The target is the thiamine-binding protein domain-containing protein from Acidaminobacter.

Target sequence: MSSMGKAAGLVGAQVIFTPVQTSDVEAAVESALKVIHEFPLSIETNAMATLIRGDLETILDMVSALYKAMDSQGVFTLDIRLSNTCGI

Starting minibinder sequence: SDFARRMRRIRQRLRARGGRDARDLIQEMLDAANEFLPDEPEILRELKEAYREALSRARSARSDRDRYLEALRLFTSVYIAMRIVRRRREAQ

A model of the two together, with the target as the first chain:
Amino acid sequence: MSSMGKAAGLVGAQVIFTPVQTSDVEAAVESALKVIHEFPLSIETNAMATLIRGDLETILDMVSALYKAMDSQGVFTLDIRLSNTCGI
Amino acid sequence: SDFARRMRRIRQRLRARGGRDARDLIQEMLDAANEFLPDEPEILRELKEAYREALSRARSARSDRDRYLEALRLFTSVYIAMRIVRRRREAQ
């Protein structure tokens, strides 16, 4: 266990969803955000990314659901960074 | 709005040119954000960080496709910034 303030069991994630080949970027972004917000996670969206904190298994379930939901709608890239540095 | 029209023109050029103009279009997106978001220093700071990452990735990319994808990422960031500003205005 780190003595530098690492929060036990709390996972951070940065999520960047980028629609590709869509004429309606706003609709794609809103659909993606709606899926993310269905999960019991701490969620903050800024211009760089959607910042998420919570349980690892819940985050992974969210990523799976997000990918599947958006895969049925179009082409995208999805960037995910997971970390255990929330307490530092 | 004039900002929305400028962003549509940038997207049209991205579609037409692929990654060939990506670095120039990344700069144009930052210029547009500086012009239209001066009252939002926190959001503008976030966009400048996104711009620096997009430019760095575009400079190191080895294909026009990858440069195109980096420009699209920044385009999406600008759209999210517009969304945040719009929601703040509606809450006032």

Every structure and binding outcome here was predicted computationally, and none was measured in an assay.

## Variant 1: position 79

We began with the starting design as the baseline, the best design so far. The first substitution was Tyr79→Phe, in the binder's fourth helix, where the tyrosine lay against the target's Glu26.

Predicted affinity was essentially unchanged, and the baseline stayed. Phenylalanine kept the Glu26 contact, suggesting that the hydroxyl contributed little.

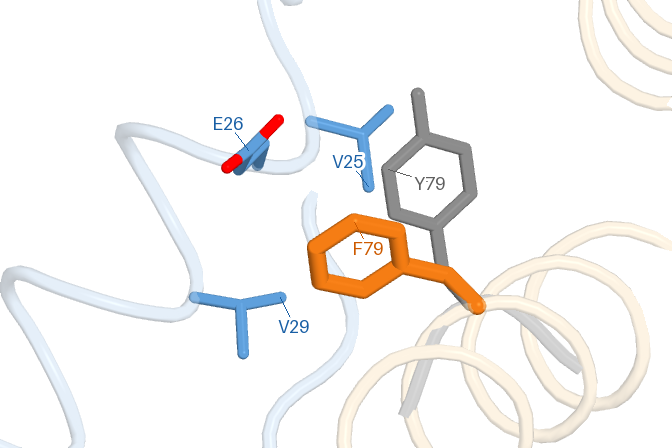
Tyr79→Phe near the target's Val25, Glu26 and Val29, with the old side chain gray, the new one orange and target residues blue. Here and below, any dashes link polar atoms that lie close in one sampled model; the text follows the consensus of the predictions, so the two can differ.

## Variant 2: positions 11, 49 and 68

Next came Arg11→Asn, Glu49→Lys and Tyr68→His. Arg11, in helix 1, hydrogen-bonded to the backbone of the target's Thr22. Glu49, in helix 3, rested on its Met48, and Tyr68, in helix 4, grazed its Val20.

The variant ranked level with the baseline and was not kept. Asn11 lost the hydrogen bond and His68 made no lasting contact, while Lys49 and the binder's Ala50 both met Met48. That contact survived a charge reversal at position 49, so it probably relied on the side chain's carbon stem.

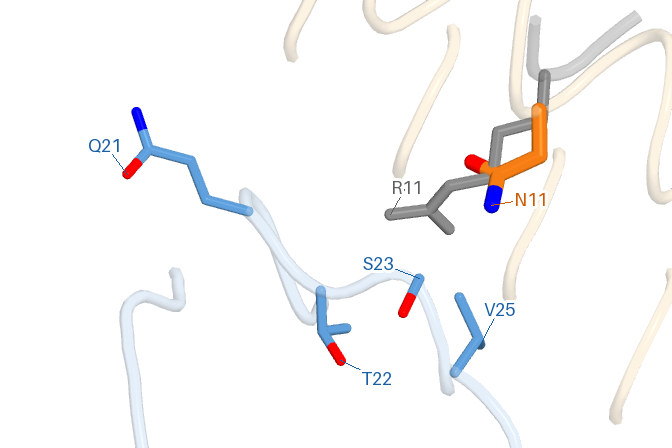
Arg11→Asn near the target's Gln21, Thr22, Ser23 and Val25.

## Variant 3: positions 11 and 73

Here Arg11→Tyr came with Arg73→Thr. Arg11 bonded to the target's Thr22, while Arg73, in helix 4, lay against its Ile16 and formed a salt bridge with its Asp79.

The pair was predicted to impair binding and was dropped. Tyr11 preserved the backbone hydrogen bond, but Thr73 traded both of arginine's contacts for a hydrogen bond to the target's Thr18. Lost reach at position 73 was a plausible cause, though neither substitution was tried alone.

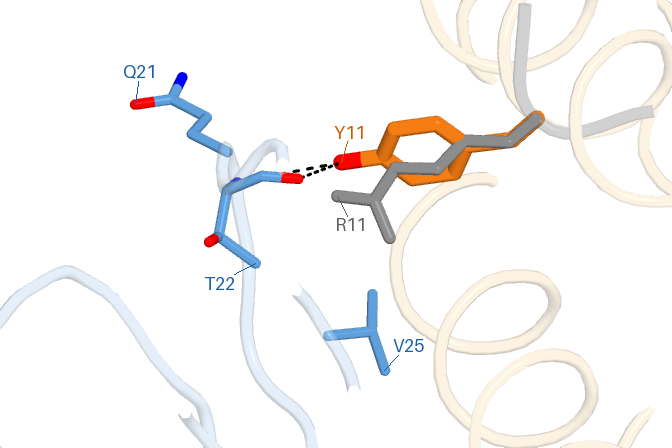
Arg11→Tyr beside the target's Gln21, Thr22 and Val25.

## Variant 4: positions 50, 72 and 81

This variant combined Ala50→Ser, Leu72→Val and Ala81→Leu. Leu72, in helix 4, sat against the target's Val20, while the two alanines only brushed its Met48 and Ala47, respectively.

Predicted affinity fell sharply, and the baseline held. No reliable bound arrangement emerged, so there were no new contacts to read. Leucine may have crowded position 81, but the other two substitutions could also have contributed.

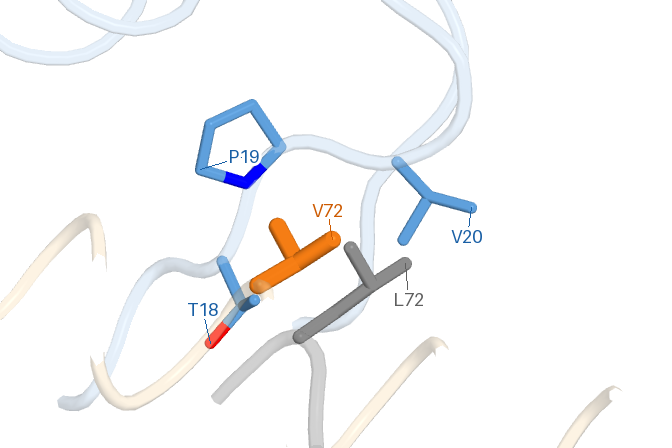
Leu72→Val near the target's Thr18, Pro19 and Val20.

## Variant 5: position 46

Glu46→Gln changed a helix 3 residue that touched the target's Asn46 and hydrogen-bonded to the backbone of its Ala47.

This was predicted to improve binding, and it became the baseline. Glutamine kept both interactions and added contact with the target's Met48, although the binder's Arg87 lost its salt bridge to the target's Glu30. A neutral amide is easier to shield from water than a carboxylate, which may have suited this uncharged patch.

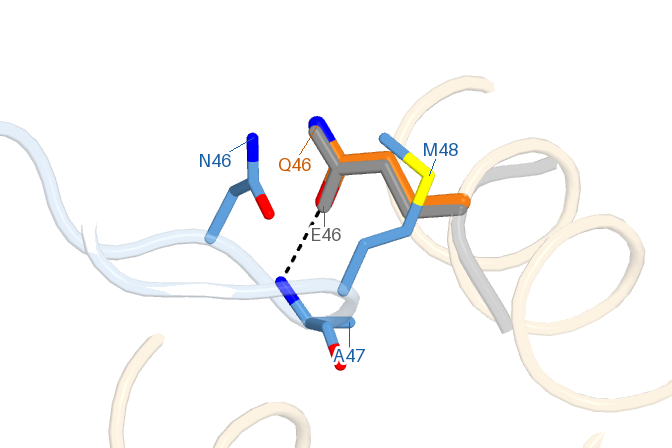
Glu46→Gln beside the target's Asn46, Ala47 and Met48.

## Variant 6: positions 10, 15 and 80

Then came Ile10→Leu, Arg15→Asn and Ile80→Arg. The two helix 1 residues had no persistent contact with the target. Ile80, in helix 4, lightly touched its Val29, Thr45, Asn46 and Ala47.

The combination ranked lower and was set aside. Leu10 and Asn15 stayed off the target, while Arg80 pressed against Thr45 and Ala47 and hydrogen-bonded to the backbone of Ala47 and Met48. The binder's Ala50 gained contact with Met48, but its Gln46 lost contact with Asn46. Partly burying a charge may have cost more than the new bonds returned.

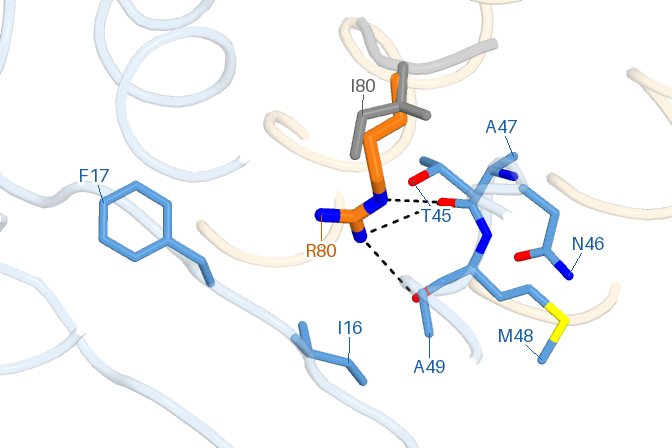
Ile80→Arg among the target's Phe17, Thr45, Ala47 and Met48.

## Variant 7: position 81

Ala81→Arg stood alone, replacing the helix 4 methyl group that just reached the target's Ala47.

The variant ranked far lower, leaving the baseline in place, and its position on the target could not be predicted with confidence. Leucine here had accompanied a similar result, suggesting too little room for a large side chain, charged or not.

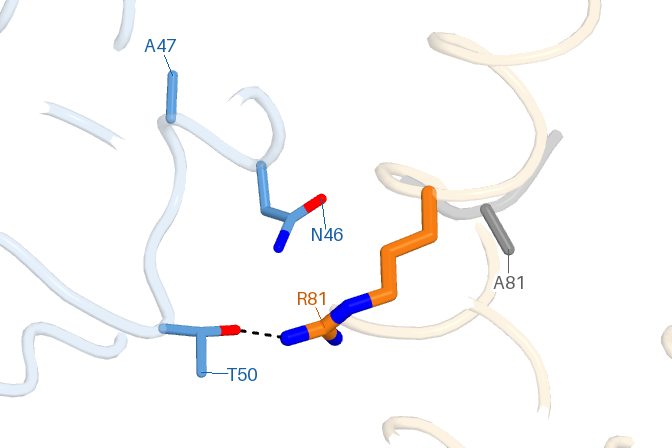
Ala81→Arg near the target's Asn46, Ala47 and Thr50.

## Variant 8: positions 49, 80 and 81

The substitutions here were Glu49→Arg, Ile80→Val and Ala81→Tyr. Glu49 leaned on the target's Met48, Ile80 skimmed its Val29 and Thr45 through Ala47, and Ala81 grazed Ala47.

Together they were predicted to impair binding severely, and none was retained. Again, no dependable complex emerged. Bulk at position 81 was the common thread with variants 4 and 7, although tyrosine's own effect was not isolated.

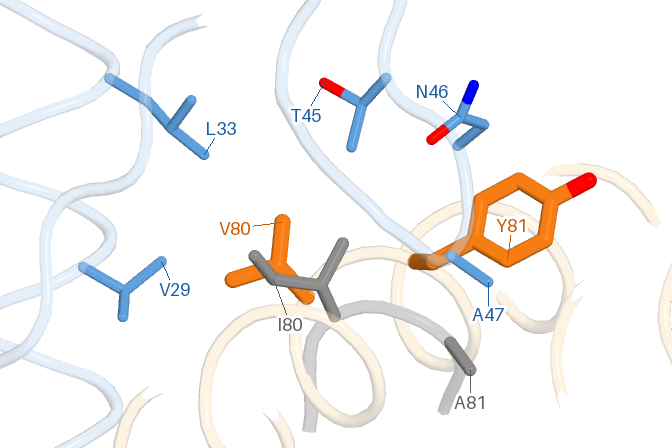
Ile80→Val and Ala81→Tyr near the target's Val29, Leu33, Thr45, Asn46 and Ala47.

## Variant 9: position 46

With Gln46→Leu, we returned to the residue that touched the target's Asn46 and Met48 and bonded to its Ala47 backbone.

Predicted affinity hardly moved, and glutamine stayed. Yet leucine made no stable contact, and the binder's Arg73 lost its salt bridge to the target's Asp79. The contacts did not explain the tie. Since both neutral residues did comparably well, the gain in variant 5 may have come mainly from removing the negative charge.

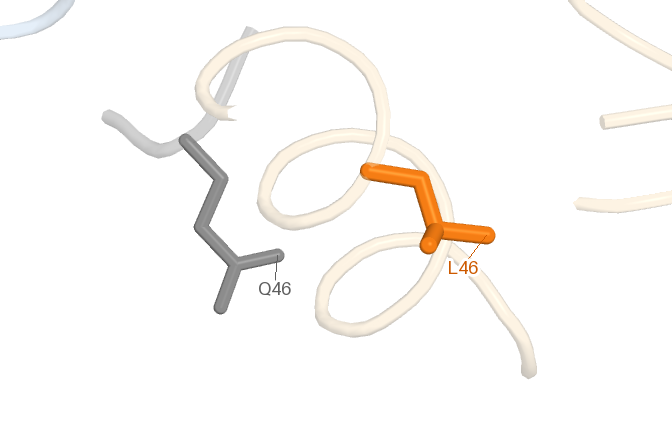
Gln46→Leu, with the old binder laid onto the new pose and no target residue close enough to draw.

## Variant 10: positions 15 and 60

Arg15→Asn in helix 1 was paired with Ser60→Ala in helix 3. Neither original residue consistently touched the target.

Predicted affinity increased, and both substitutions entered the baseline. The new residues also stayed off the target, so contacts offered no explanation. Alanine favors helices more than serine does and may have steadied the binder, but the credit belonged to the pair.

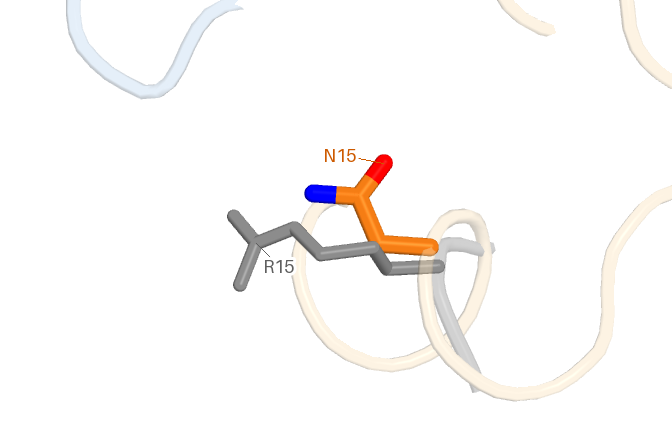
Arg15→Asn, with no target residue near enough to be shown.

## Variant 11: position 83

Arg83→Ile altered a helix 4 residue that lay across Glu30 and Leu33 on the target's helix and formed a salt bridge with Glu30.

A large decrease in predicted affinity followed, so arginine remained. Ile83 rested only on the target's Glu26, and a new contact between the binder's Ile80 and the target's Val29 did not compensate. Arginine offers both a long stem for packing and a positive tip for pairing with glutamate, and losing these probably explained the drop.

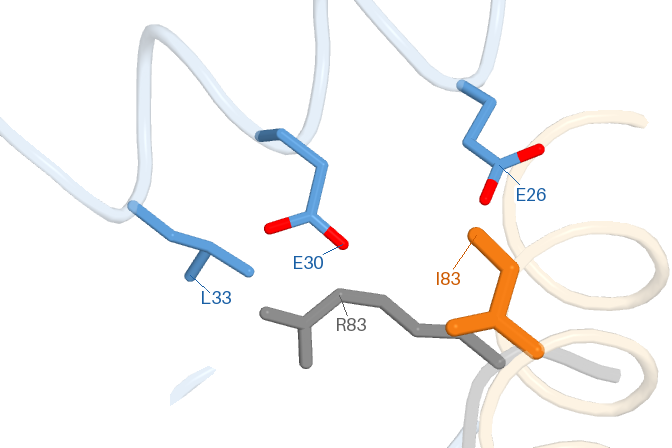
Arg83→Ile beside the target's Glu26, Glu30 and Leu33.

## Variant 12: positions 73, 76 and 80

Arg73→Asn, Thr76→Ile and Ile80→Leu all lay along helix 4. Arg73 engaged the target's Ile16 and Asp79, Thr76 rested on its Pro19, and Ile80 lightly touched its Val29 and Thr45 through Ala47.

This set ranked far below the baseline and was discarded. Asn73 hydrogen-bonded to Thr18, Ile76 spread across Thr18, Pro19, Val25 and Val29, and Leu80 met Thr45 and Ala47. The binder's Arg11 and Tyr68 gained polar contacts, but its Gln46 and Leu47 lost their packing against the target's Asn46 and Ala47. Extra bulk may have shifted the binder, and, as in variant 3, shortening position 73 may have hurt.

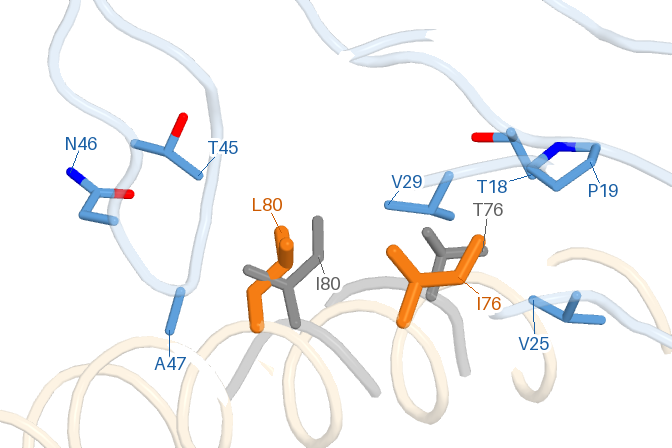
Thr76→Ile and Ile80→Leu near the target's Pro19, Val25, Val29, Thr45 and Ala47.

## Variant 13: position 82

Met82→Tyr changed a helix 4 residue that had no regular contact with the target.

It was predicted to impair binding and was not adopted. Tyrosine also stayed clear of the target, so the interface gave no reason. The rigid ring may have fitted less well within the binder itself.

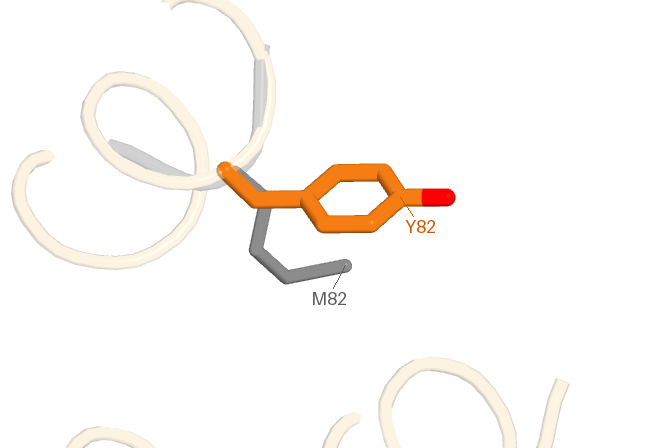
Met82→Tyr, with no target residue within drawing range.

## Variant 14: positions 79 and 83

Tyr79→Phe returned, now with Arg83→Gln. In this baseline, Tyr79 touched the target's Val25 and Glu26 and hydrogen-bonded to Glu26, while Arg83 held its Glu30 and Leu33.

Predicted affinity decreased steeply, and the baseline stood. Phe79 kept the packing without the hydrogen bond, Gln83 only grazed Glu26, and Ile80 settled against the target's Val29. Because Tyr79→Phe alone had made little difference earlier, losing Arg83 was the likelier cause. A polar but uncharged side chain apparently could not replace it.

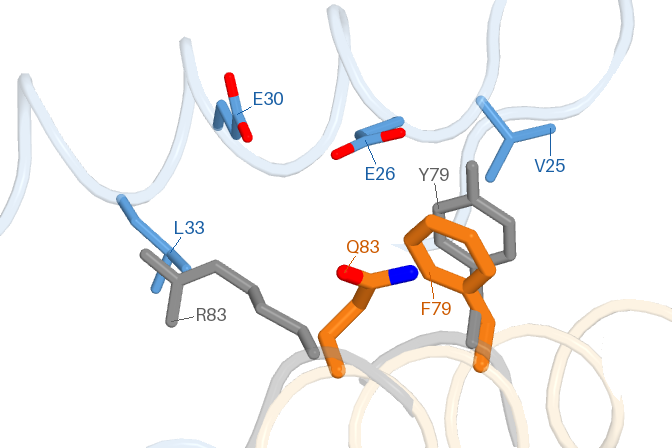
Tyr79→Phe and Arg83→Gln beside the target's Val25, Glu26, Glu30 and Leu33.

## Variant 15: positions 69, 75 and 83

Leu69→Phe, Phe75→Leu and Arg83→Val came together in helix 4. Leu69 contacted the target's Val20 and Thr77, Phe75 covered its Val25, and Arg83 engaged its Glu30 and Leu33.

The variant ranked much lower and was not carried forward. Phe69 kept only Thr77, Leu75 scarcely reached Val25, and Val83 touched Glu30 without a salt bridge. Ile80 again gained Val29. Losing arginine fitted the earlier pattern, though thinner packing at the other two positions may have added to the cost.

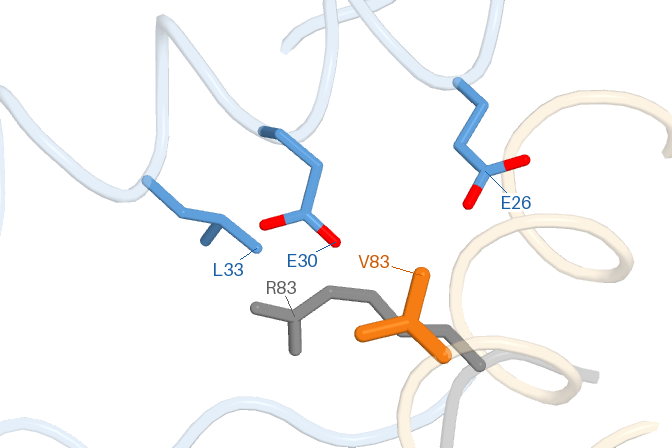
Arg83→Val near the target's Glu26, Glu30 and Leu33.

## Variant 16: positions 11, 72 and 79

Next were Arg11→Leu, Leu72→Asn and Tyr79→Met. Arg11 bonded to the target's Thr22 backbone and touched its Val25, Leu72 lay on its Val20, and Tyr79 contacted its Val25 and Glu26, with a hydrogen bond to the latter.

The trio was predicted to improve binding greatly and became the baseline. Leu11 nestled against Ser23 and Val25, Asn72 kept Val20, and Met79 touched Val25. The binder's Asn15 now supplied the hydrogen bond to the Thr22 backbone, while its Tyr68 lay against Val20 and bonded to the Gln21 backbone.

Nonpolar side chains around Val25, with polar partners for the adjacent loop's backbone, probably made a better fit. No single substitution could be given the credit.

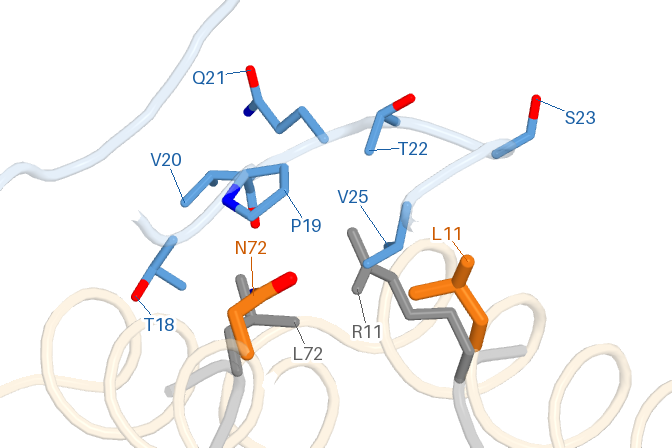
Arg11→Leu and Leu72→Asn along the target's Val20, Gln21, Thr22, Ser23 and Val25.

## Variant 17: position 80

Ile80→Arg was now tried alone, with the isoleucine seated against the target's Val29.

Predicted affinity decreased, so isoleucine stayed. Arg80 left Val29, touched the target's Ala47 and hydrogen-bonded to its Phe17 and Ala47 backbone. The binder's Asn15, Asn72 and Thr76 gained contacts, but its Leu69 and Asn72 came away from the target's Val20, and Leu69 also lost Thr77. As in variant 6, backbone bonds seemed insufficient payment for inserting a long, charged side chain.

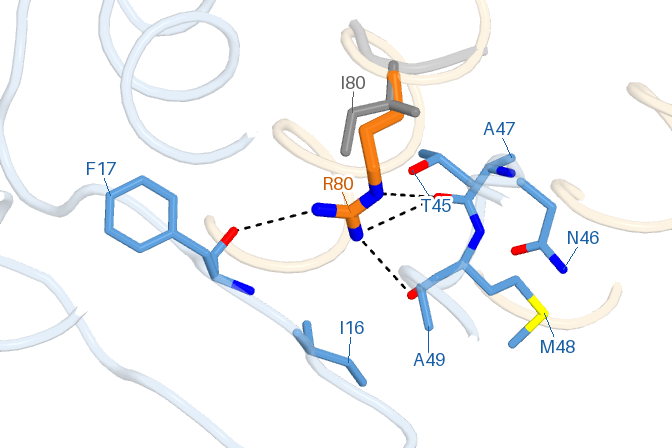
Ile80→Arg near the target's Phe17, Thr45, Ala47 and Met48.

## Variant 18: positions 75 and 80

Phe75→Tyr was combined with Ile80→Arg. The original residues rested on the target's Val25 and Val29, respectively.

This pair ranked lower, and the baseline was retained. Tyr75 kept Val25, while Arg80 touched Thr45 and Ala47 and bonded to the backbone of Phe17, Ala47 and Met48. The binder's Gln46 shifted from Met48 to Ala47, its Thr76 gained Thr18, and its Arg83 lost packing against Glu30. Arg80 was the likely burden, having lowered the ranking on its own.

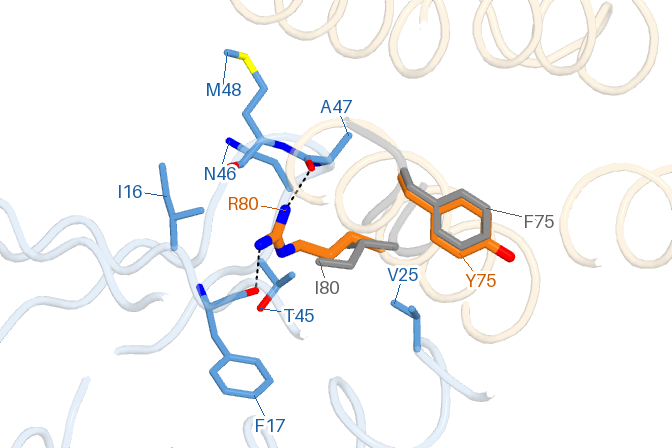
Phe75→Tyr and Ile80→Arg near the target's Phe17, Val25, Thr45, Ala47 and Met48.

## What the target wants

The best design overall was variant 16, which ranked far above the start and had a confidently predicted interface. It carried Arg11→Leu, Arg15→Asn, Glu46→Gln, Ser60→Ala, Leu72→Asn and Tyr79→Met.

Final sequence: SDFARRMRRILQRLNARGGRDARDLIQEMLDAANEFLPDEPEILRQLKEAYREALSRARAARSDRDRYLEANRLFTSVMIAMRIVRRRREAQ

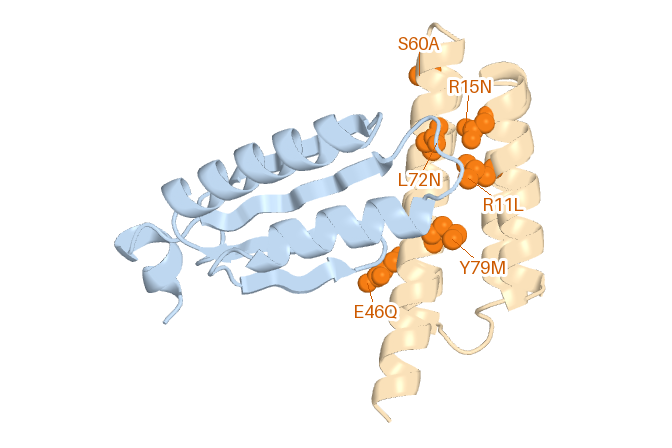
The final complex, with the target pale blue, the binder pale orange and side chains that differ from the start as orange spheres.

The predictions favored a binder whose fourth helix carried most of the interface. The clearest preferences were a long, positive Arg83 against the target's Glu30 and Leu33, a nonpolar Ile80 against its Val29, and a small Ala81 near its Ala47. Arg73, reaching the target's Ile16, also looked worth keeping, although it was never changed alone and its salt bridge was absent from the final model.

Around the target's Val25, the favored design placed the hydrophobic Leu11, Phe75 and Met79, along with Thr76. It covered the target's Val20 with Tyr68, Leu69 and Asn72, and offered the loop backbone hydrogen bonds from Asn15 and Tyr68. At the target's Asn46, Ala47 and Met48, the predictions preferred a neutral residue to glutamate at binder position 46, with Leu47, Glu49, Ser77 and Ile84 completing the patch.

They disfavored shorter, uncharged residues at position 83, arginine at 80, bulk at 81 and tyrosine at 82. Extra hydrogen bonds were no guarantee of higher predicted affinity, particularly when existing packing was lost to make them.